User: The target is a plasmid stabilization protein from Thermodesulfobacteriota.

Target sequence: MTILITPAAENDLVNIWPYLARENSDVADRVYQAAEDTFQALSATPRIGSLYRCKRSRLEGLRFFPVGKFKNYVVYYREHPKGIEIIRILHAHMDKQRRREPKE

Starting minibinder: MKLSKEEVRRELVELFREVARNYPGFEFSVEGGRAILTYTRGGIEIEYLIDLRPEPIRFFRAVELRMLRRLPREVQERVLREARRILSKL

A model of the two together, with the target as the first chain:
């Protein structure tokens, strides 16, 4: 079972950390840990996330699921032959502000 | 002496490769413009694809979050000090 973290998702995580840590480093640690726990839960039950409705074919099969305990962070992922692939991790507030579909 | 960003990246790669070799469950390699860091525990493999093209500090932070935080505290502190020493050569 493999959880693949794409470069885009990796960059999302790197950017989230300093943003949260400026306010409270303990919160930043807990969000990071919750995100990884969520990745593991998704790998065990890949279809638990909602299917993302998209007109573009390269986003076909994309699902989303909130980070446990920190529902404002949403994991975008899809099934992979060996497990799951994490595409993006976005703050729901920021996603709404940008009015954009997730990109890889 | 001052080092280029590429030279600093290479020194960081050497450091992190050595750390990964010494601690169970980690693999670290470089392919193209990416570092591939793999952490395996309990039969689950997590593969992180880390872009090397950004500033060396961003590469360091990515590895810090993914590998160094999982090391024993004393080892983590020692590796962080060495990584910061390498970054200071820019």
């Amino acid at each position: 079972m493999t959880i693949l973290i794409t470069p885009a998702a990796e960059n999302d995580l790197v950017n989230i950390w300093p943003y949260l840590a400026r306010e409270n480093s303990d919160v930043a640690d807990r969000v990071y840990q919750a995100a990884e726990d969520t990745f593991q839960a998704l790998s065990a039950t890949p279809r638990i996330g909602s299917l993302y409705r998209c007109k573009r074919s390269r986003l076909e099969g994309l699902r989303f699921f909130p980070v446990g305990k920190f529902k404002n962070y949403v994991v975008y992922y899809r099934e992979h032959p060996k497990g799951i692939e994490i595409i993006r991790i976005l703050h729901a507030h920021m996603d709404k502000q940008r009015r954009r579909e997730p990109k890889e | 002496m001052k080092l280029s960003k590429e030279e600093v990246r290479r020194e960081l790669v050497e450091l992190f490769r050595e750390v990964a070799r010494n601690y169970p469950g980690f693999e670290f390699s470089v392919e193209g413009g990416r570092a591939i860091l793999t952490y395996t525990r309990g039969g689950i493999e997590i593969e992180y694809l880390i872009d090397l093209r950004p500033e060396p500090i961003r590469f360091f932070r990515a590895v810090e979050l993914r590998m160094l935080r999982r090391l024993p505290r004393e080892v983590q502190e020692r590796v962080l000090r060495e990584a910061r020493r390498i970054l200071s050569k820019l």

Every structure and binding outcome here is computed, not measured. Characterise the effect of the binder replacements V13A+L49Y+R61K.

Reply: Favourable: predicted binding improves, and this mutant becomes the working design. In the binder's third strand, Tyr49 keeps leucine's backbone hydrogen bond to target Ile5 and its contact with Pro7, but not with Leu4. In the second helix, Lys61 rests against target Val14, where arginine has no lasting contact. Position 13, in the first helix, stays out of the interface. No single replacement can take the credit.

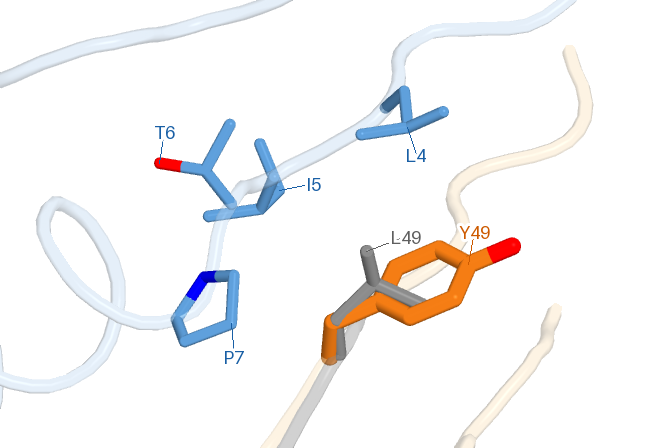
L49Y, with the old side chain gray, the new one orange, and target Leu4, Ile5, Thr6 and Pro7 blue. Each close-up shows one of several predicted models, with close polar atoms joined by dashes; the description keeps to bonds found in a majority of the models.

User: Is binding enhanced by A13T+Y49R+K61F?

Reply: No, it is predicted to be greatly diminished. The mutant replaces the tyrosine lying on target Pro7 and the lysine against target Val14, along with an alanine outside the interface. It cannot be placed reliably on the target, so contacts do not reveal the cause.

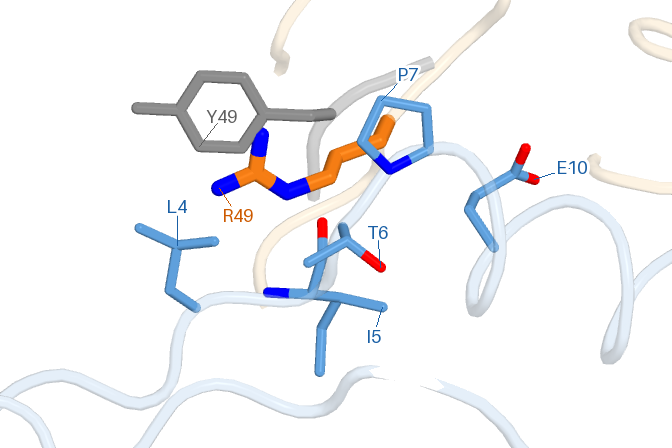
Y49R, laid onto the working design's pose, near target Leu4, Ile5, Pro7 and Glu10.

User: Is Y48F+P54Q worse at binding than the working design?

Reply: Yes, it is predicted to be far worse, with no dependable binding arrangement. Binder Tyr48, in the third strand, lies against target Ile5 and Glu10 and hydrogen-bonds to Glu36. Phenylalanine keeps the ring but lacks the hydroxyl, a plausible cause of the loss. Binder Pro54 sits in a loop without lasting target contact.

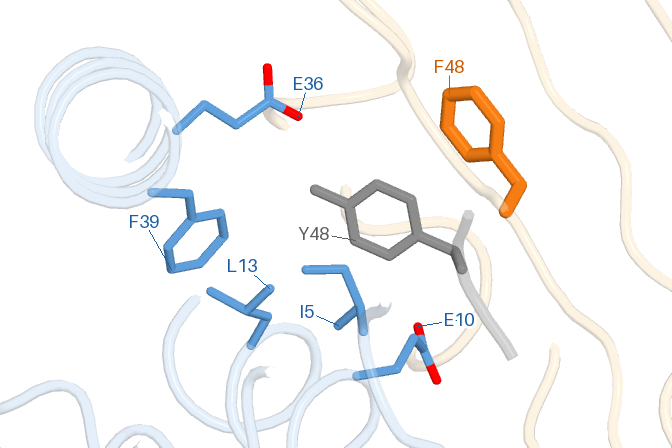
Y48F, overlaid on the working design's pose, near target Ile5, Glu10 and Glu36.

User: Characterise the effect of Y39F+K61Y.

Reply: Unfavourable: predicted binding suffers severely, and the complex is uncertain. In the binder's second strand, Phe39 lacks the hydroxyl that bonds to target Glu36, while Tyr61 puts a bulky ring where flexible lysine meets target Val14. Either could contribute.

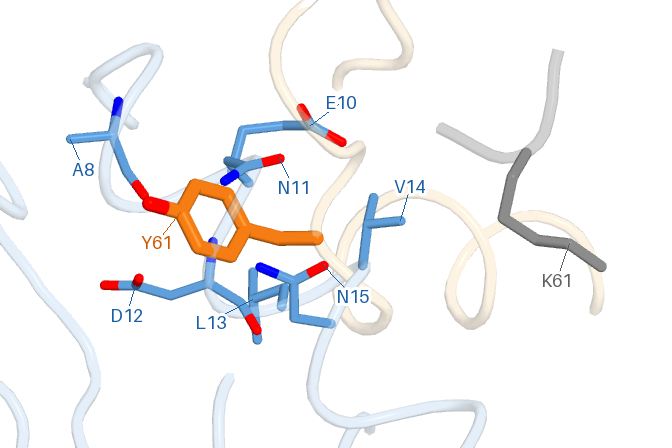
K61Y, superimposed on the working design's pose, near target Glu10, Asn11 and Val14.

User: Does Y39V+R58L+R70N enhance binding?

Reply: No, modelled binding is sharply diminished. Binder Val39 loses tyrosine's hydrogen bond to target Glu36, and Asn70, in the second helix, loses arginine's salt bridge to the same residue. Earlier in that helix, Arg58 hydrogen-bonds to target Asn11 and Asn15, whereas leucine only grazes Val14 and Asn15. New packing by binder Ile46 and Ala62 apparently cannot offset the lost polar contacts.

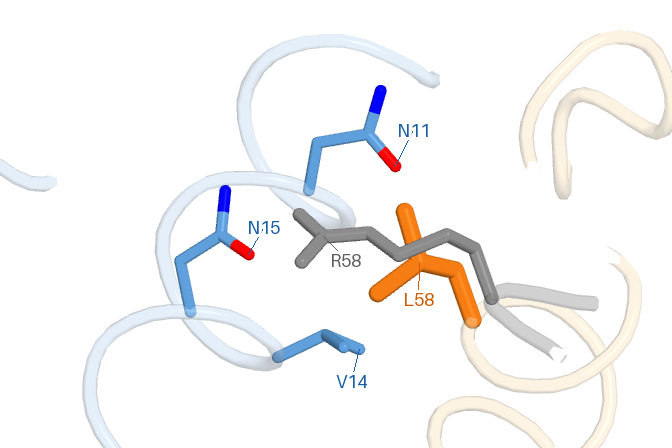
R58L beside target Asn11, Val14 and Asn15.

User: Is Y49H+R58M a worse binder than the working design?

Reply: Yes, it is predicted to be worse. Binder His49 preserves the backbone bond to target Ile5 and touches Leu4 as well as Pro7. Binder Met58 leans on target Val14 but gives up the hydrogen bonds to Asn11 and Asn15, suggesting that this polar patch prefers a hydrogen-bonding partner. Binder Tyr39 and Arg41 also lose their links to target Glu36.

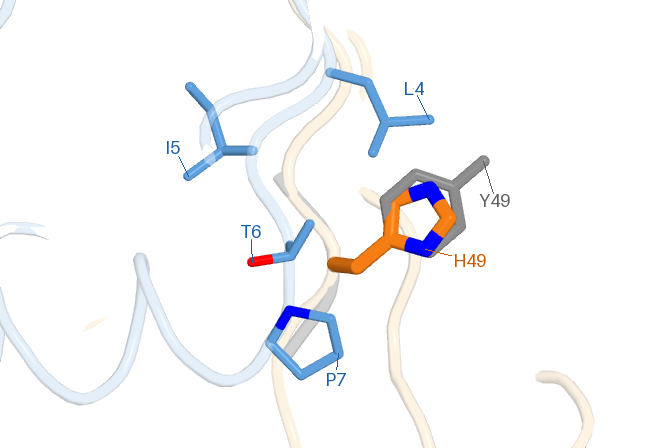
Y49H beside target Leu4, Ile5, Thr6 and Pro7.

User: How does Y48H+I50R affect binding?

Reply: Very unfavourably in the prediction, which yields no trustworthy placement. Both positions lie in the binder's third strand and contact target Glu10 in the working design. Histidine may be too short to reproduce tyrosine's bond to target Glu36. Arginine might seem a match for Glu10, but it sacrifices isoleucine's branched, strand-favouring shape.

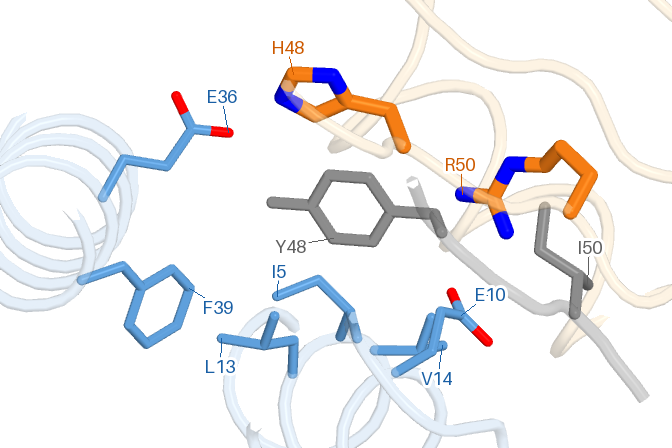
Y48H+I50R, laid onto the working design's pose, near target Ile5, Glu10, Leu13 and Glu36.

User: Is binding enhanced by R34L+I44K+I50R?

Reply: No, it is expected to fall steeply, and the mutant's position on the target is unresolved. In the working design, second-strand Arg34 touches target Pro7, third-strand Ile44 covers target Met1 and Ile3, and Ile50 meets target Glu10. Exchanging both isoleucines for charged residues may disrupt packing along the strand.

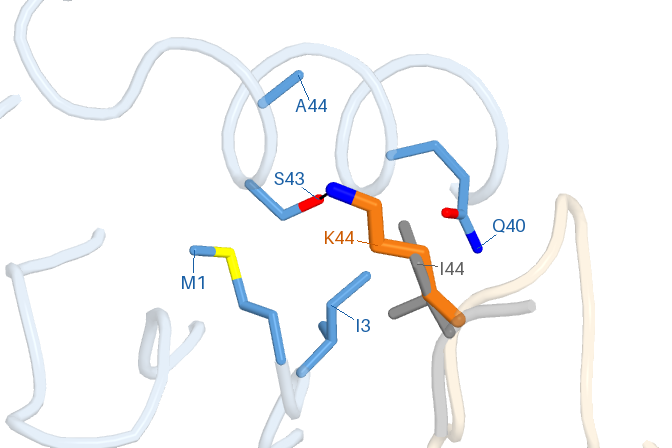
I44K near target Met1, Ile3 and Gln40.

User: Does Y39V+Y49R bind worse than the working design?

Reply: Yes, computed binding is worse. Binder Arg49 retains the backbone bond to target Ile5 and the contact with Pro7, so strand pairing survives. Binder Val39 loses the bond to target Glu36, and nearby Arg41 lets go of target Glu36, Asp37 and Gln40. The visible losses centre on the second strand, though neither replacement is isolated.

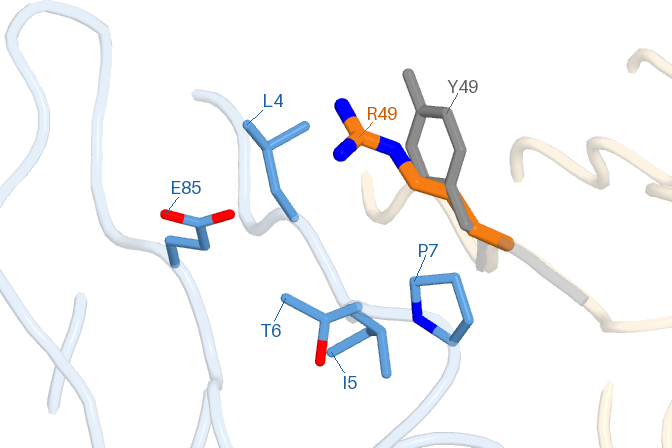
Y49R beside target Leu4, Ile5, Pro7 and Glu85.

User: Characterise the effect of I44Y+R69H.

Reply: Unfavourable: predicted binding suffers heavily, and no credible complex emerges. Binder Tyr44 brings a larger ring to the spot where isoleucine fits against target Met1 and Ile3. In the second helix, His69 is shorter than arginine and mostly uncharged, so it probably cannot maintain the salt bridge to target Asp29.

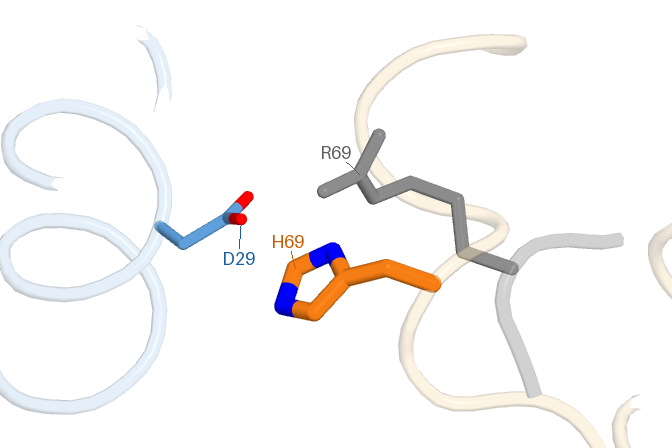
R69H, overlaid on the working design's pose, with target Asp29.

User: Does R41T+Y49R enhance binding?

Reply: No, modelled binding is diminished. Binder Arg41 forms salt bridges with target Glu36 and Asp37 and a backbone hydrogen bond with Gln40, all absent with threonine. Binder Arg49 keeps its strand pairing and adds contact with target Leu4, but Tyr39, Ile44 and Glu47 in the binder also shed contacts, so the cost may be distributed.

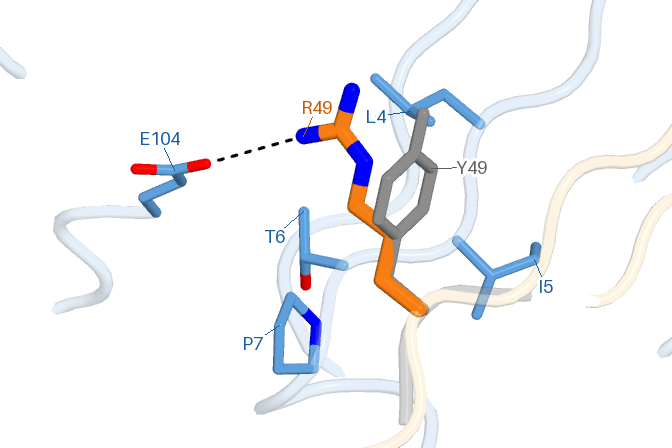
Y49R beside target Leu4, Ile5, Pro7 and Glu104.

User: Is R34Y+I50K worse at binding than the working design?

Reply: Yes, it is predicted to be much worse, without a reliable placement. Tyrosine replaces the binder arginine on target Pro7, and lysine replaces the isoleucine on target Glu10. As with Arg50, a positive charge here accompanies a large loss, hinting that hydrophobic packing matters more than matching the nearby acid.

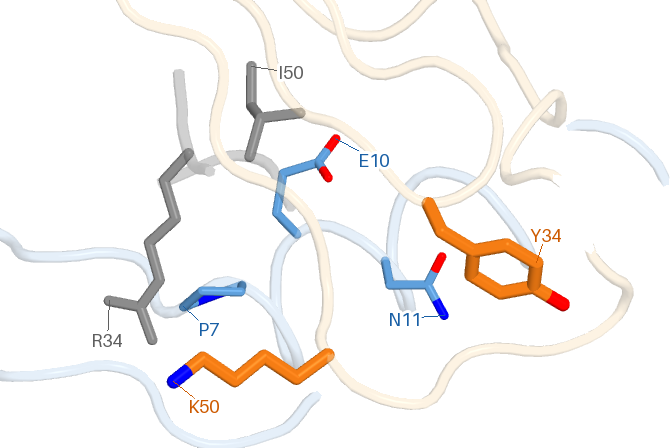
R34Y+I50K, superimposed on the working design's pose, near target Pro7, Glu10 and Asn11.

User: What is the effect of P54Q+R66S?

Reply: Favourable: predicted binding improves, and this becomes the working design. In the binder's second helix, Arg66 lies against target Leu13, whereas serine just brushes Tyr32. Loop residue Gln54 lightly touches target Asn11. Binder Ile46 gains packing with target Ile5, Ala62 with target Glu10, and Leu65 a backbone hydrogen bond to target Tyr32. The smaller serine may let the helix seat better, though glutamine could contribute.

Binder Tyr39 and Arg41 lose their bonds to the target's acidic residues, so those appear dispensable. Tolerance of Gln54 also points to Phe48 as the problem in Y48F+P54Q.

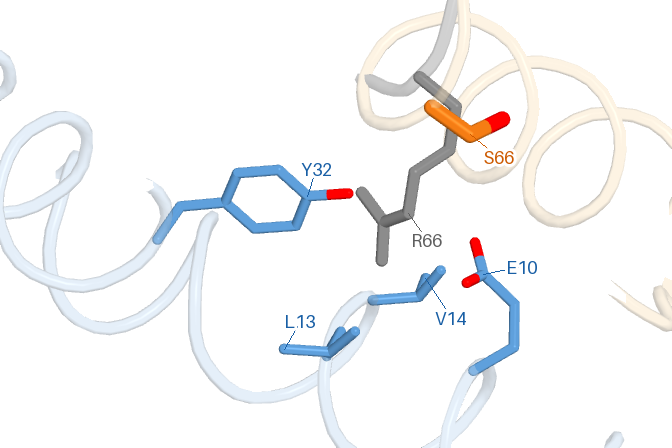
R66S among target Glu10, Leu13, Val14 and Tyr32.

User: Is binding enhanced by I44L+R69F?

Reply: No, it is predicted to be greatly diminished. Binder Leu44 reaches target Met1 and Gln40 in addition to isoleucine's partner, Ile3. Binder Phe69 meets target Trp17, whereas arginine in the current working design lies on target Tyr32. These contacts do not explain the drop, although removing a positive charge near target Asp29 may matter.

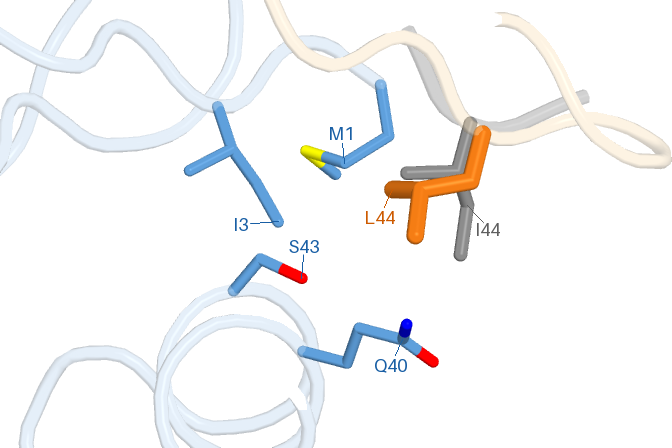
I44L beside target Met1, Ile3, Gln40 and Ser43.

User: Is E45R+R58Y a worse binder than the working design?

Reply: No, it is predicted to be better, and it becomes the working design. In the third strand, Arg45 keeps the backbone bonds to target Met1 and Ile3, resting against Thr2 instead of hydrogen-bonding to it. Binder Tyr58 trades arginine's bonds to target Asn11 and Asn15 for a bond to the Asn11 backbone and packing against Asn11 and Val14. That combination of ring and hydroxyl may supply what leucine and methionine cannot, though its effect is not isolated. Binder Ser66 also gains a hydrogen bond to target Glu10, while Lys61 largely withdraws from target Val14.

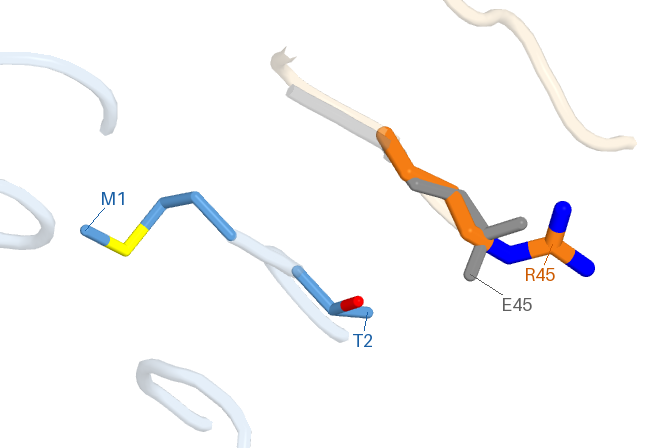
E45R beside target Met1 and Thr2.

User: Characterise the effect of R69M+R70A.

Reply: Unfavourable: computed binding suffers badly. Binder Arg69 and Arg70 form salt bridges with target Asp29 and Glu36, respectively. Methionine instead lies along target Tyr32, Gln33 and Glu36, and alanine makes no lasting contact. Binder Tyr39 and Arg41 regain their acidic partners without rescuing the mutant, suggesting that the helix's charge pairs are more valuable.

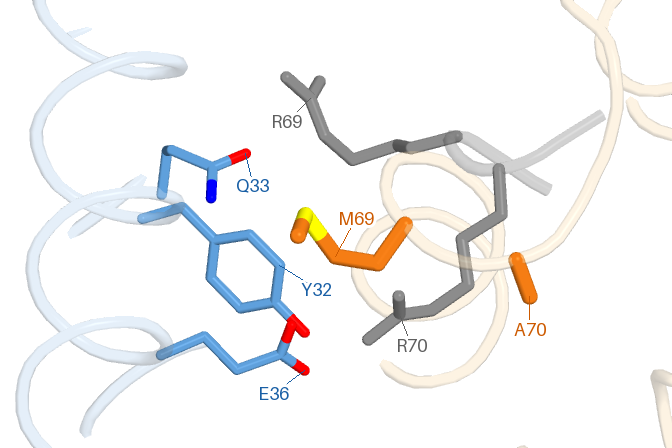
R69M+R70A, with the old binder laid onto the new pose, near target Tyr32, Gln33 and Glu36.

User: Does R45D+Y49L enhance binding?

Reply: No, predicted binding is essentially unaltered, so the working design stays. Binder Asp45 loses contact with target Thr2, while Leu49 touches target Thr6 as well as Leu4 and Pro7. Both retain their backbone hydrogen bonds, which may explain why such different side chains are tolerated, though opposing effects could also cancel.

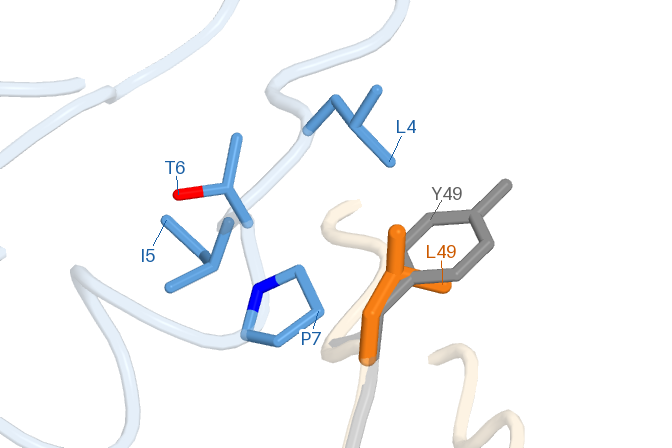
Y49L beside target Leu4, Ile5, Thr6 and Pro7.

User: Does R45E+P72S bind worse than the working design?

Reply: Yes, far worse in the prediction. Binder Glu45 keeps the strand pairing and recovers its hydrogen bond to target Thr2, while loop position 72 has no lasting target contact before or after. Binder Ser66 loses its bond to target Glu10, and Lys61 returns to target Val14. The contacts explain little. Since Asp45 appears tolerated, negative charge alone is an unlikely cause; losing proline's rigidity just after the helix is a possibility.

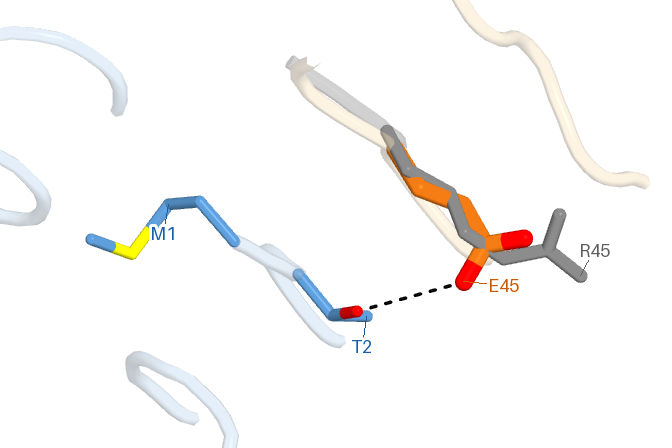
R45E beside target Met1 and Thr2.

User: How does I46E+K61G affect binding?

Reply: Very unfavourably: predicted binding drops, leaving no convincing complex. Binder Ile46, in the third strand, nestles against target Ile3 and Ile5, where glutamate would put a charge on a hydrophobic surface. Binder Lys61 only skims target Val14, but glycine could destabilise its helix.

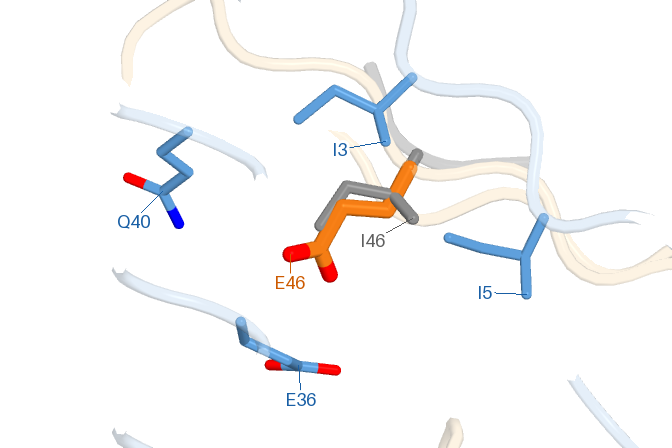
I46E, laid onto the working design's pose, near target Ile3, Ile5, Glu36 and Gln40.

User: Which design is best overall?

Reply: The one carrying V13A+E45R+L49Y+P54Q+R58Y+R61K+R66S. It is predicted to bind far better than the starting design, with a confidently modelled interface.

Final sequence: MKLSKEEVRRELAELFREVARNYPGFEFSVEGGRAILTYTRGGIRIEYYIDLRQEPIYFFKAVELSMLRRLPREVQERVLREARRILSKL

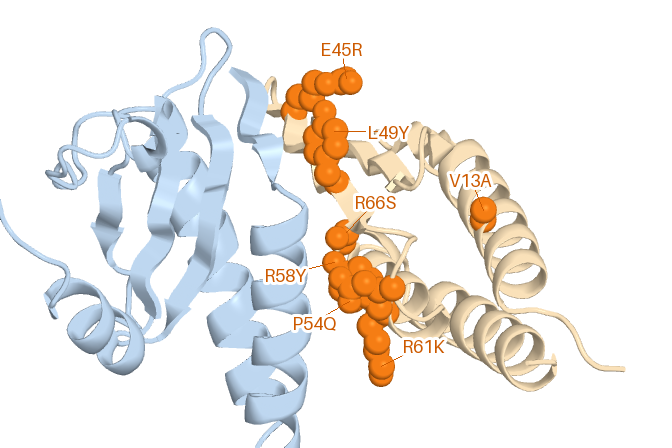
The final complex, with the target pale blue, the binder pale orange, and side chains that differ from the start as orange spheres.

User: What does this target want from a binder?

Reply: The predictions favour a paired strand backed by a helix, although individual preferences are inferred from combined replacements. Binder positions 45, 47 and 49 bond through their backbones to target Met1, Ile3 and Ile5, and this pairing survives varied side chains at 45 and 49. The alternating positions look stricter: isoleucine at 44 and 46 for the target's hydrophobic strand, tyrosine at 48 to cover target Ile5 and bond to Glu36, and isoleucine retained at 50.

Along the binder's helix, they favour Tyr58 for both packing and hydrogen bonding around target Asn11 and Val14, small Ala62 and Ser66 at target Glu10, and hydrophobic Leu65 against target Val14, Trp17 and Tyr32. Binder Arg69 and Arg70 supply positive charge for target Asp29 and Glu36.

The predictions argue against charges at binder positions 44, 46 and 50, removing the Tyr48 hydroxyl, neutralising Arg69 and Arg70 and, more tentatively, replacing Pro72.